Researcher: How does the starting design, an 83-residue minibinder, sit on its target, a site-specific integrase/recombinase from Gammaproteobacteria?

Target: MEQDLARIEQFLDALWLERNLAENTLSAYRRDLSMVVAWLRHRGKTLATAQADDLQTLLAERVEGGYKATSSARLLSAMRRFFPASVS

Starting binder: SEEREKLKRVLERALKEFEKRGFKDEAMETRLLLEILKDPKKREVFYKDWNELGDGINVDEINKNFEEVFDEVEDEVEDELGQ

Predicted complex (target, then binder):
Amino acid sequence: MEQDLARIEQFLDALWLERNLAENTLSAYRRDLSMVVAWLRHRGKTLATAQADDLQTLLAERVEGGYKATSSARLLSAMRRFFPASVS
Amino acid sequence: SEEREKLKRVLERALKEFEKRGFKDEAMETRLLLEILKDPKKREVFYKDWNELGDGINVDEINKNFEEVFDEVEDEVEDELGQ
């Protein structure tokens, strides 16, 4: 878990340096990706072992759970930026 | 459910608006959410659309566009449903 959180911070630092993102965007991504880490841990997985099927399952749970459309779209955007290699 | 149907209408309308404005990345993400809502077990669509993410994505712009369009569309759908 601590290693996964460190990977999130490294990703956000790189994104901040390359894109000059607003602080609220970085905070939202940190919150969303930290939730993904916790969700994966309950299923015996880490960011390194997550598969596209895991990410789709998480998204399906949130969509069916009545989260706002904006919240689900933002989560998807964060995951696609963080996980492009793990999907392909 | 009624909440699921409302979300479906919001996503469908937002998708049309993103396509009309040429917001390709927003449209792709909205379409993916809509497909997940319609059939949560349909994995093939998720894998296909995931790899089409563009390299030049402006995350702040995308989030702003999501908020602007979804807020407007949610208001329109709520008015139509009498809520």
């Amino acid at each position: 878990m601590e290693q996964d959180l460190a990977r999130i911070e490294q990703f956000l630092d790189a994104l901040w340096l390359e894109r000059n993102l607003a602080e609220n965007t970085l905070s939202a991504y940190r919150r969303d990706l930290s939730m993904v880490v916790a969700w994966l841990r309950h299923r015996g997985k880490t960011l390194a072992t997550a598969q596209a099927d895991d990410l789709q399952t998480l998204l399906a749970e949130r969509v069916e759970g009545g989260y706002k459309a904006t919240s689900s779209a933002r989560l998807l955007s964060a995951m696609r930026r963080f996980f492009p290699a793990s999907v392909s | 459910s009624e909440e699921r149907e409302k979300l479906k209408r919001v996503l469908e309308r937002a998708l049309k608006e993103f396509e009309k404005r040429g917001f390709k990345d927003e449209a792709m993400e909205t379409r993916l959410l809509l497909e997940i809502l319609k059939d949560p077990k349909k994995r093939e669509v998720f894998y296909k659309d995931w790899n089409e993410l563009g390299d030049g994505i402006n995350v702040d712009e995308i989030n702003k566009n999501f908020e602007e369009v979804f807020d407007e569309v949610e208001d329109e759908v709520e008015d139509e449903l009498g809520q």

Modeller: All structures and outcomes here are computed predictions, untested by experiment. The binder's second helix lays Leu32 and Leu33 against target Leu76. Its third puts Phe46 against target Leu55 and Leu59, and Trp50 against target Leu76, Met79 and Arg80. Its fourth reaches target Leu21, Tyr29 and Ala73.

Researcher: What comes of changing binder glutamate 67 to methionine and phenylalanine 70 to aspartate?

Modeller: The pair is predicted to destabilize the complex strongly. Phe70 covered target Ala69 and Thr70, while Glu67 only brushed Thr70. No reliable pose emerges, but aspartate probably suits that small, uncharged patch poorly.

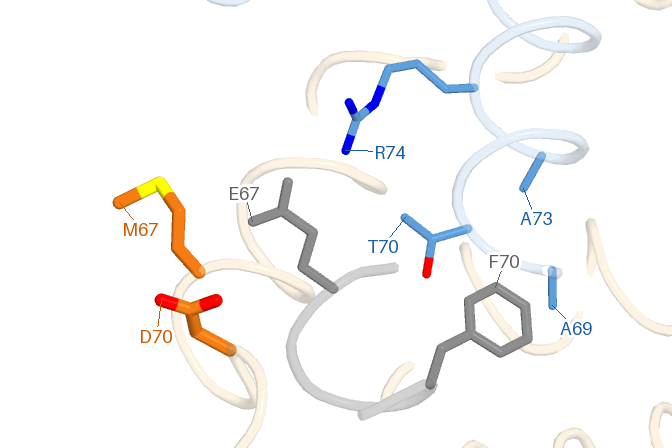
Phenylalanine 70 to aspartate and glutamate 67 to methionine on the earlier pose, near target Ala69 and Thr70 (old side chains gray, new orange, target blue). Each close-up shows one of several predicted models, with close polar atoms joined by dashes; the description keeps to bonds found in a majority of the models.

Researcher: And proline 40 to tyrosine, valine 59 to glutamate and aspartate 60 to isoleucine?

Modeller: These are predicted to destabilize the starting complex, leaving its arrangement uncertain. Pro40 hardly made contact. Charge may be unwelcome where Val59 met target Leu21 and Tyr29, and isoleucine cannot reproduce Asp60's hydrogen bonds to target Ala22 and Thr25.

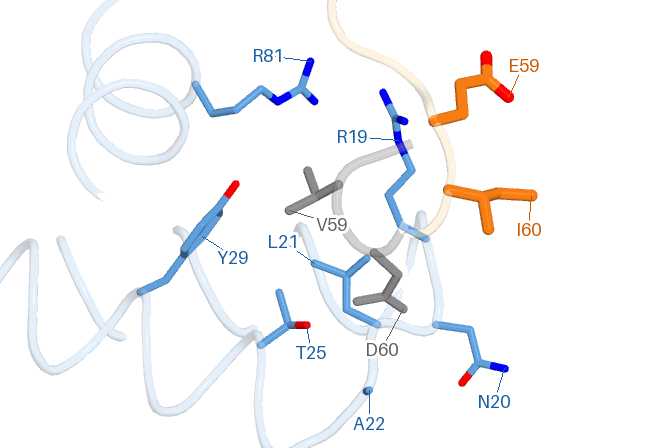
Valine 59 to glutamate and aspartate 60 to isoleucine on the earlier pose, near target Leu21 and Thr25.

Researcher: What about tyrosine 47 to leucine with valine 59 to alanine?

Modeller: This round is predicted to stabilize the complex greatly and becomes the current lead. Ala59 keeps target Leu21 and Tyr29 but leaves Arg81, and Leu47 largely releases target Ala52. Binder Leu53 gains a backbone hydrogen bond to target Arg80, so smaller side chains may let the binder settle better.

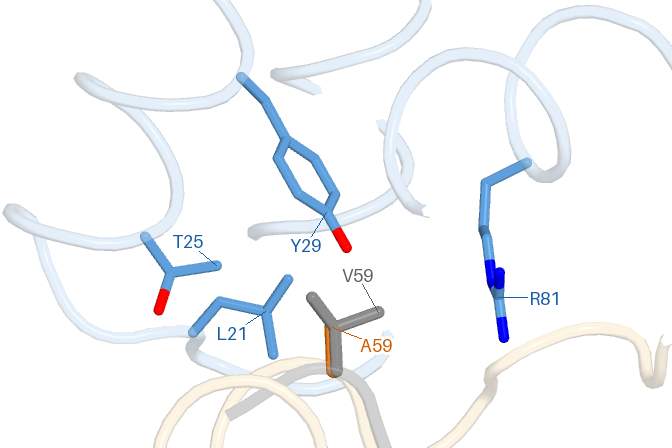
Valine 59 to alanine, beside target Leu21, Tyr29 and Arg81.

Researcher: Glutamate 29 to leucine and leucine 33 to isoleucine?

Modeller: Against the new lead, they are predicted to destabilize the complex. Position 29 keeps its partners, but Ile33 loses target Leu76, perhaps because it branches nearer the backbone.

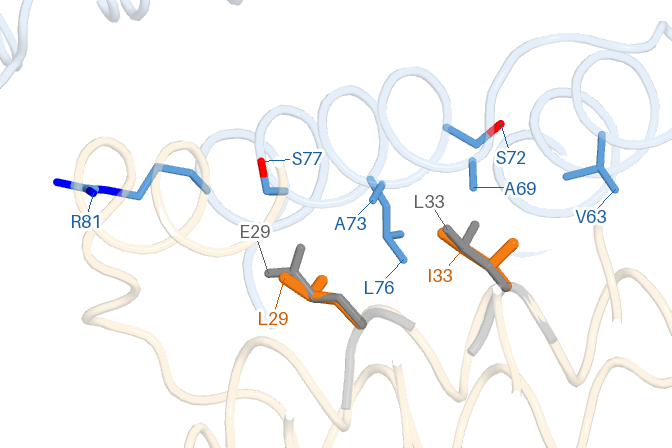
Leucine 33 to isoleucine and glutamate 29 to leucine, near target Ala73 and Leu76.

Researcher: How do lysine 41 to alanine and tryptophan 50 to tyrosine fare?

Modeller: They are predicted to destabilize the complex. Position 41 stays peripheral. Trp50 lay among target Leu55, Leu76, Met79 and Phe83, whereas Tyr50 meets only target Arg80 and Arg81 in a shifted pose. The smaller ring apparently cannot fill that hydrophobic pocket.

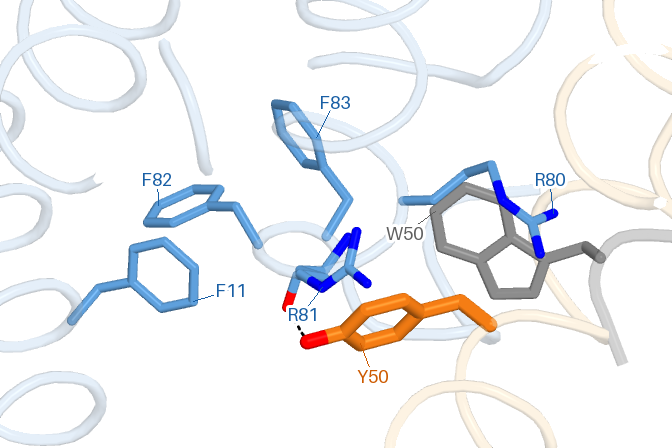
Tryptophan 50 to tyrosine near target Arg80 and Arg81, with the old binder overlaid on the new pose.

Researcher: And tryptophan 50 to valine, aspartate 55 to threonine and glutamate 67 to histidine?

Modeller: This set is also predicted to destabilize the complex. Val50 retains only target Arg80, His67 trades a salt bridge with target Arg74 for contact with Thr70, and position 55 remains marginal. The vacated pocket and lost charge pair could both matter.

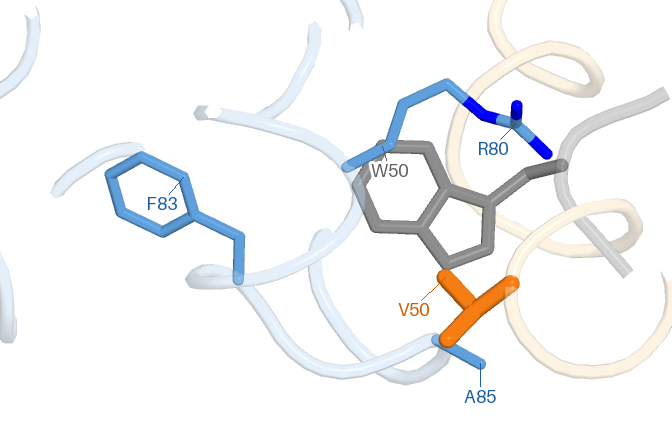
Tryptophan 50 to valine near target Arg80 and Phe83, with the old binder overlaid on the new pose.

Researcher: What of leucine 32 to glutamine, leucine 33 to valine and lysine 42 to histidine?

Modeller: These replacements are predicted to destabilize the complex severely. His42 preserves the backbone hydrogen bond to target Gln56. However, Val33 loses target Ala73 and Gln32 puts a polar group by target Leu76, probably weakening the hydrophobic seal.

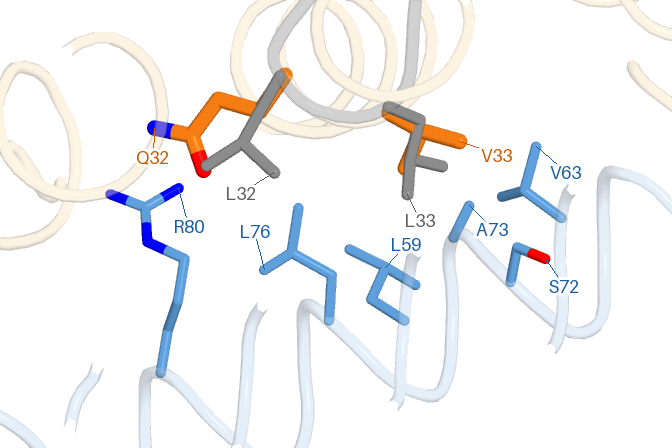
Leucine 33 to valine and leucine 32 to glutamine, near target Ala73 and Leu76.

Researcher: Leucine 7 to phenylalanine with arginine 43 to methionine?

Modeller: That is predicted to destabilize the complex. Phe7 adds target Ser72, while Met43 abandons the salt bridge to target Asp53 and reaches Leu55 and Leu76. The pose shifts and the second helix loses contacts, which may outweigh the gains.

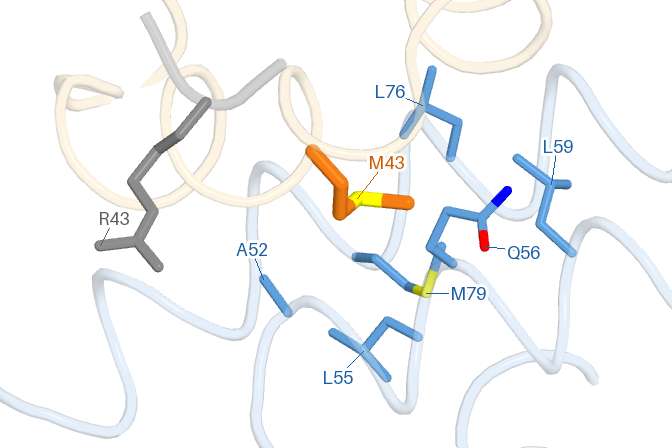
Arginine 43 to methionine near target Leu55 and Leu76, with the old binder overlaid on the new pose.

Researcher: What happens with glutamate 29 to alanine, glycine 54 to proline and glycine 56 to aspartate?

Modeller: Together they are predicted to stabilize the complex, and all carry forward. Ala29 mostly withdraws from target Leu76 and Ser77, while binder Leu53 gains target Leu76. Positions 54 and 56 still only graze the target, but replacing flexible glycines may steady their loop.

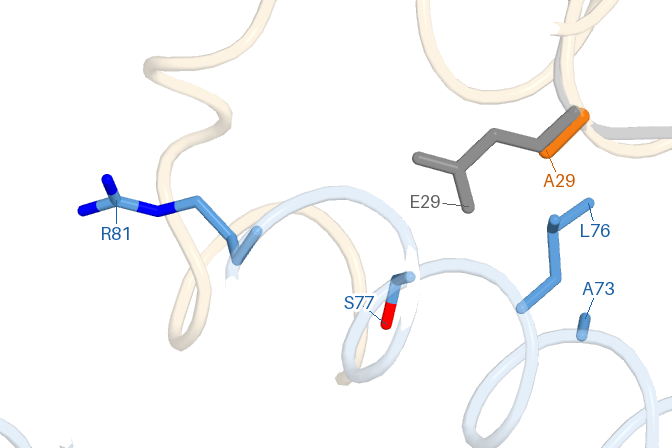
Glutamate 29 to alanine, beside target Leu76 and Ser77.

Researcher: And isoleucine 36 to leucine with isoleucine 57 to phenylalanine?

Modeller: The pair is predicted to stabilize the complex further and joins the current lead. Leu36 keeps target Leu59 and Ala60. In the loop, Phe57 extends its packing from target Arg80 to Ser77 and Arg81, plausibly because a flat ring lies well against arginine side chains. Binder Asn63 also gains a hydrogen bond to target Ser77.

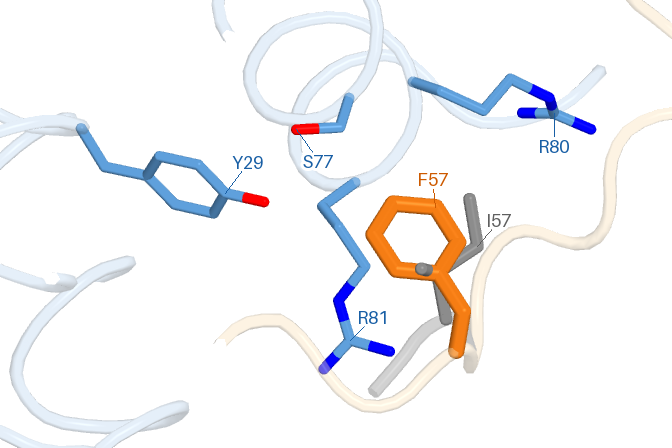
Isoleucine 57 to phenylalanine, beside target Ser77, Arg80 and Arg81.

Researcher: Lysine 42 to aspartate and asparagine 58 to aspartate?

Modeller: Predicted stability is essentially unchanged, so neither is kept. Asp42 makes a backbone hydrogen bond to target Gln56, which Lys42 only grazed in this lead, and position 58 still skims target Leu21. Neither loop side chain seems to contribute much.

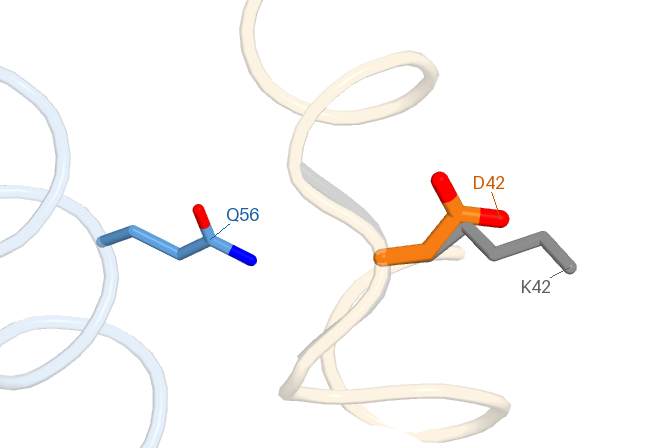
Lysine 42 to aspartate, beside target Gln56.

Researcher: How about tryptophan 50 to methionine, asparagine 63 to glutamate and phenylalanine 66 to threonine?

Modeller: This round is predicted to destabilize the complex sharply, with no dependable pose. It removes the pocket-filling tryptophan, the amide bonded to target Ser77 and the ring over target Ala73 and Arg74. Any of these could contribute.

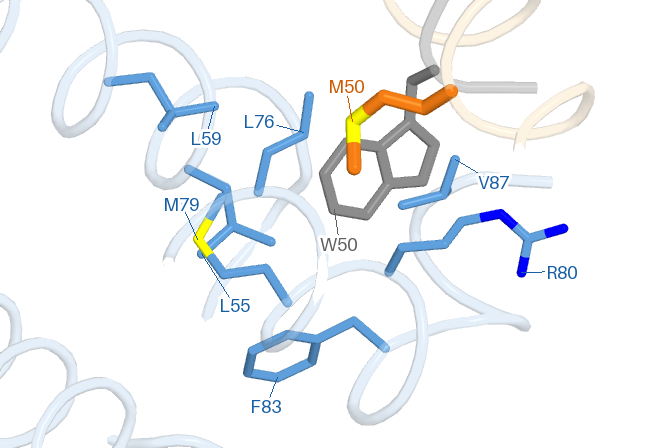
Tryptophan 50 to methionine, with target Leu55, Met79 and Phe83.

Researcher: And valine 45 to alanine with phenylalanine 66 to threonine?

Modeller: They too are predicted to destabilize the complex strongly. Thr66 keeps target Ala73 but loses Arg74, as does binder Asn63. Position 45 has no lasting target contact, so the missing ring is the likelier cause, though Ala45 could affect the binder's fold.

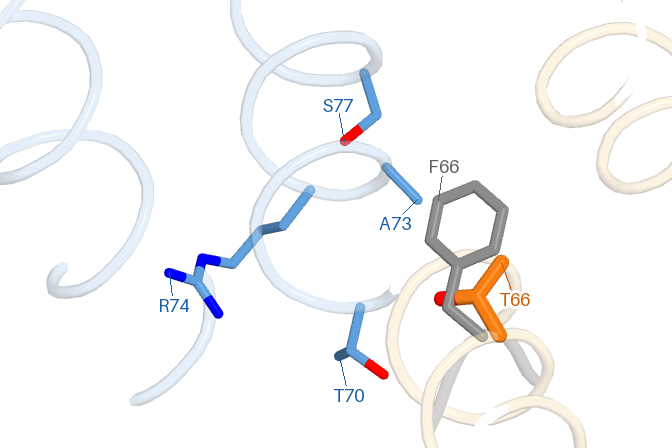
Phenylalanine 66 to threonine, beside target Ala73 and Arg74.

Researcher: Tryptophan 50 to methionine with isoleucine 62 to phenylalanine?

Modeller: The combination is predicted to destabilize the complex greatly. Phe62 rests on target Ala73 and Ser77, where isoleucine made little contact, but Met50 holds only target Arg80. Hydrophobicity without tryptophan's shape seems insufficient for the pocket.

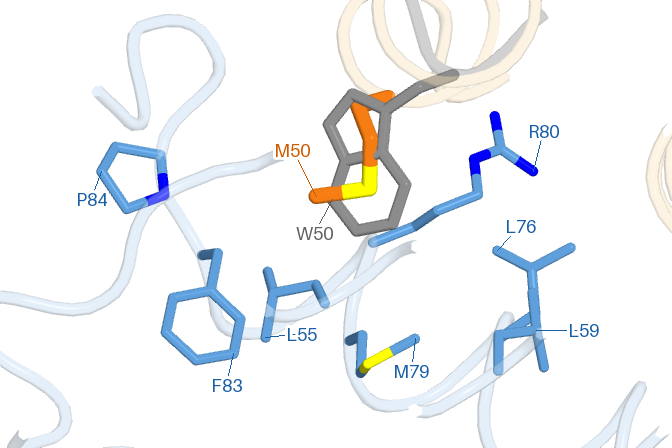
Tryptophan 50 to methionine, with target Leu76, Met79 and Arg80.

Researcher: What follows from leucine 36 to isoleucine and asparagine 63 to phenylalanine?

Modeller: They are predicted to destabilize the complex. Position 36 keeps its partners. Phe63 gains target Thr25, Ala28 and Tyr29 but forfeits the hydrogen bond to Ser77, and binder Phe57 loses target Arg80. The extra bulk may disturb the neighbouring fit.

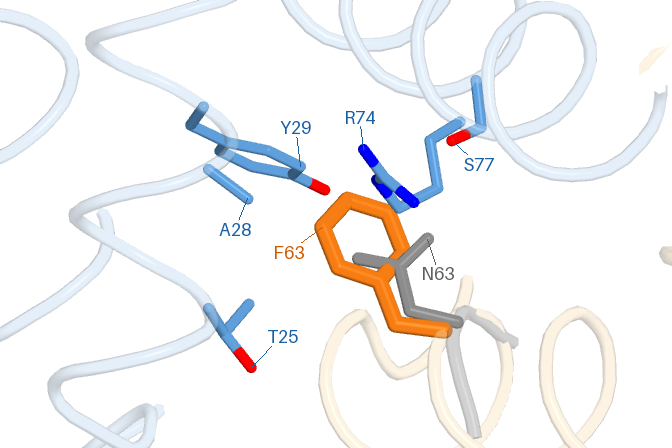
Asparagine 63 to phenylalanine, near target Tyr29, Arg74 and Ser77.

Researcher: And leucine 33 to isoleucine with aspartate 56 to glycine?

Modeller: This pair is predicted to destabilize the complex as well. Ile33 loses target Val63, and Gly56 loses the backbone hydrogen bond to target Arg19. Poorer shape matching and a looser loop are both plausible.

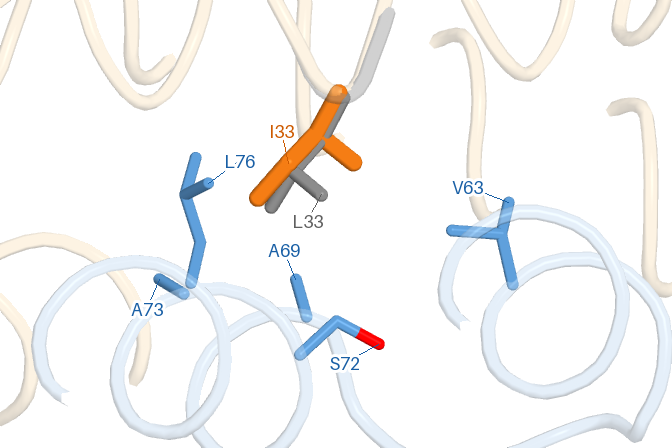
Leucine 33 to isoleucine, near target Val63 and Leu76.

Researcher: Arginine 43 to histidine and phenylalanine 46 to threonine?

Modeller: These are predicted to destabilize the complex heavily. His43 exchanges the salt bridge with target Asp53 for a hydrogen bond to Gln56, and Thr46 no longer reaches target Leu55 or Leu59. The third helix appears to lose both charged and hydrophobic anchors.

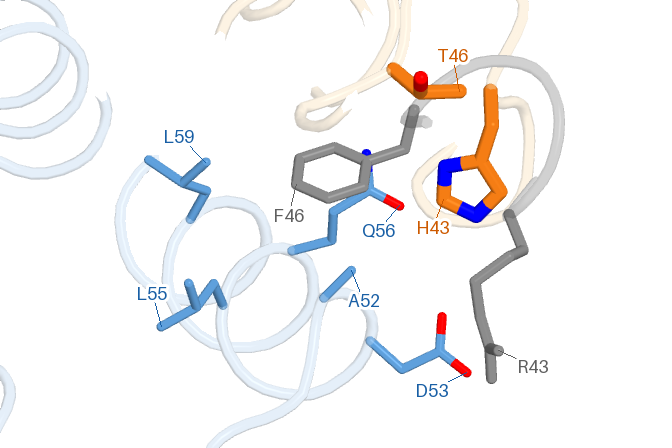
Phenylalanine 46 to threonine and arginine 43 to histidine, near target Asp53, Leu55 and Gln56.

Researcher: What about leucine 33 to glutamine, arginine 43 to leucine and asparagine 63 to leucine?

Modeller: They are predicted to destabilize the complex severely, and the binder cannot be placed reliably. The chemistry looks mismatched: a polar group where Leu33 met target Val63 and Leu76, and hydrocarbons where target Asp53 and Ser77 had polar partners.

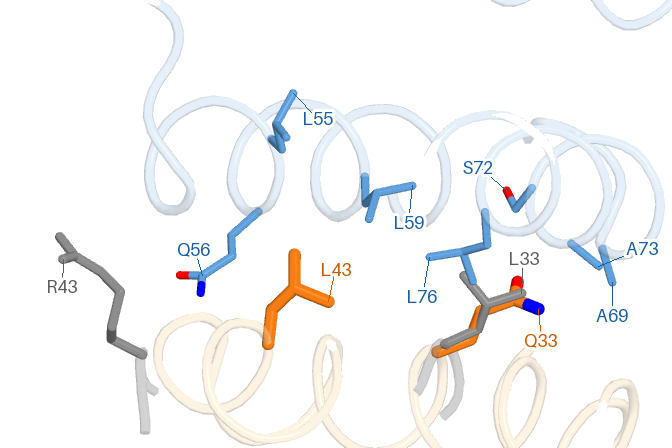
Leucine 33 to glutamine and arginine 43 to leucine, with target Gln56, Ala73 and Leu76.

Researcher: Which design is best overall?

Modeller: The lead from the tenth round, predicted to form a far more stable complex than the start. It carries Ala29, Leu36, Leu47, Pro54, Asp56, Phe57 and Ala59.

Final binder: SEEREKLKRVLERALKEFEKRGFKDEAMATRLLLELLKDPKKREVFLKDWNELPDDFNADEINKNFEEVFDEVEDEVEDELGQ

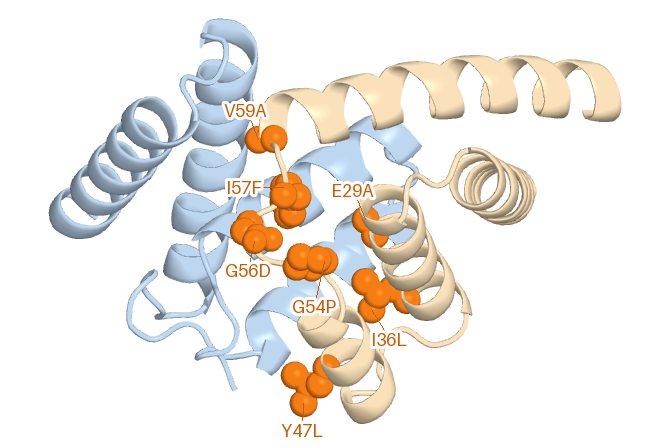
The final complex, with the target pale blue, the binder pale orange and side chains that differ from the start as orange spheres.

Researcher: So what does this target want from a binder?

Modeller: The predictions favor well-fitted hydrophobic anchors: Trp50 in the pocket of target Leu55, Leu76, Met79 and Phe83, Phe46 on target Leu55 and Leu59, Leu32 and Leu33 on target Leu76, and Phe66 and Phe70 around target Ala73. They also favor polar partners, with Arg43 facing target Asp53, Asp60 facing target Thr25 and Asn63 facing target Ser77. The binder's loop seems best with fewer glycines and an aromatic residue at 57, followed by a small one at 59.

Because replacements came in groups, each preference is an inference. On that basis, the predictions argue against shrinking the aromatic anchors, putting β-branched or polar residues at binder position 33, or trading the polar pairings for hydrophobic bulk.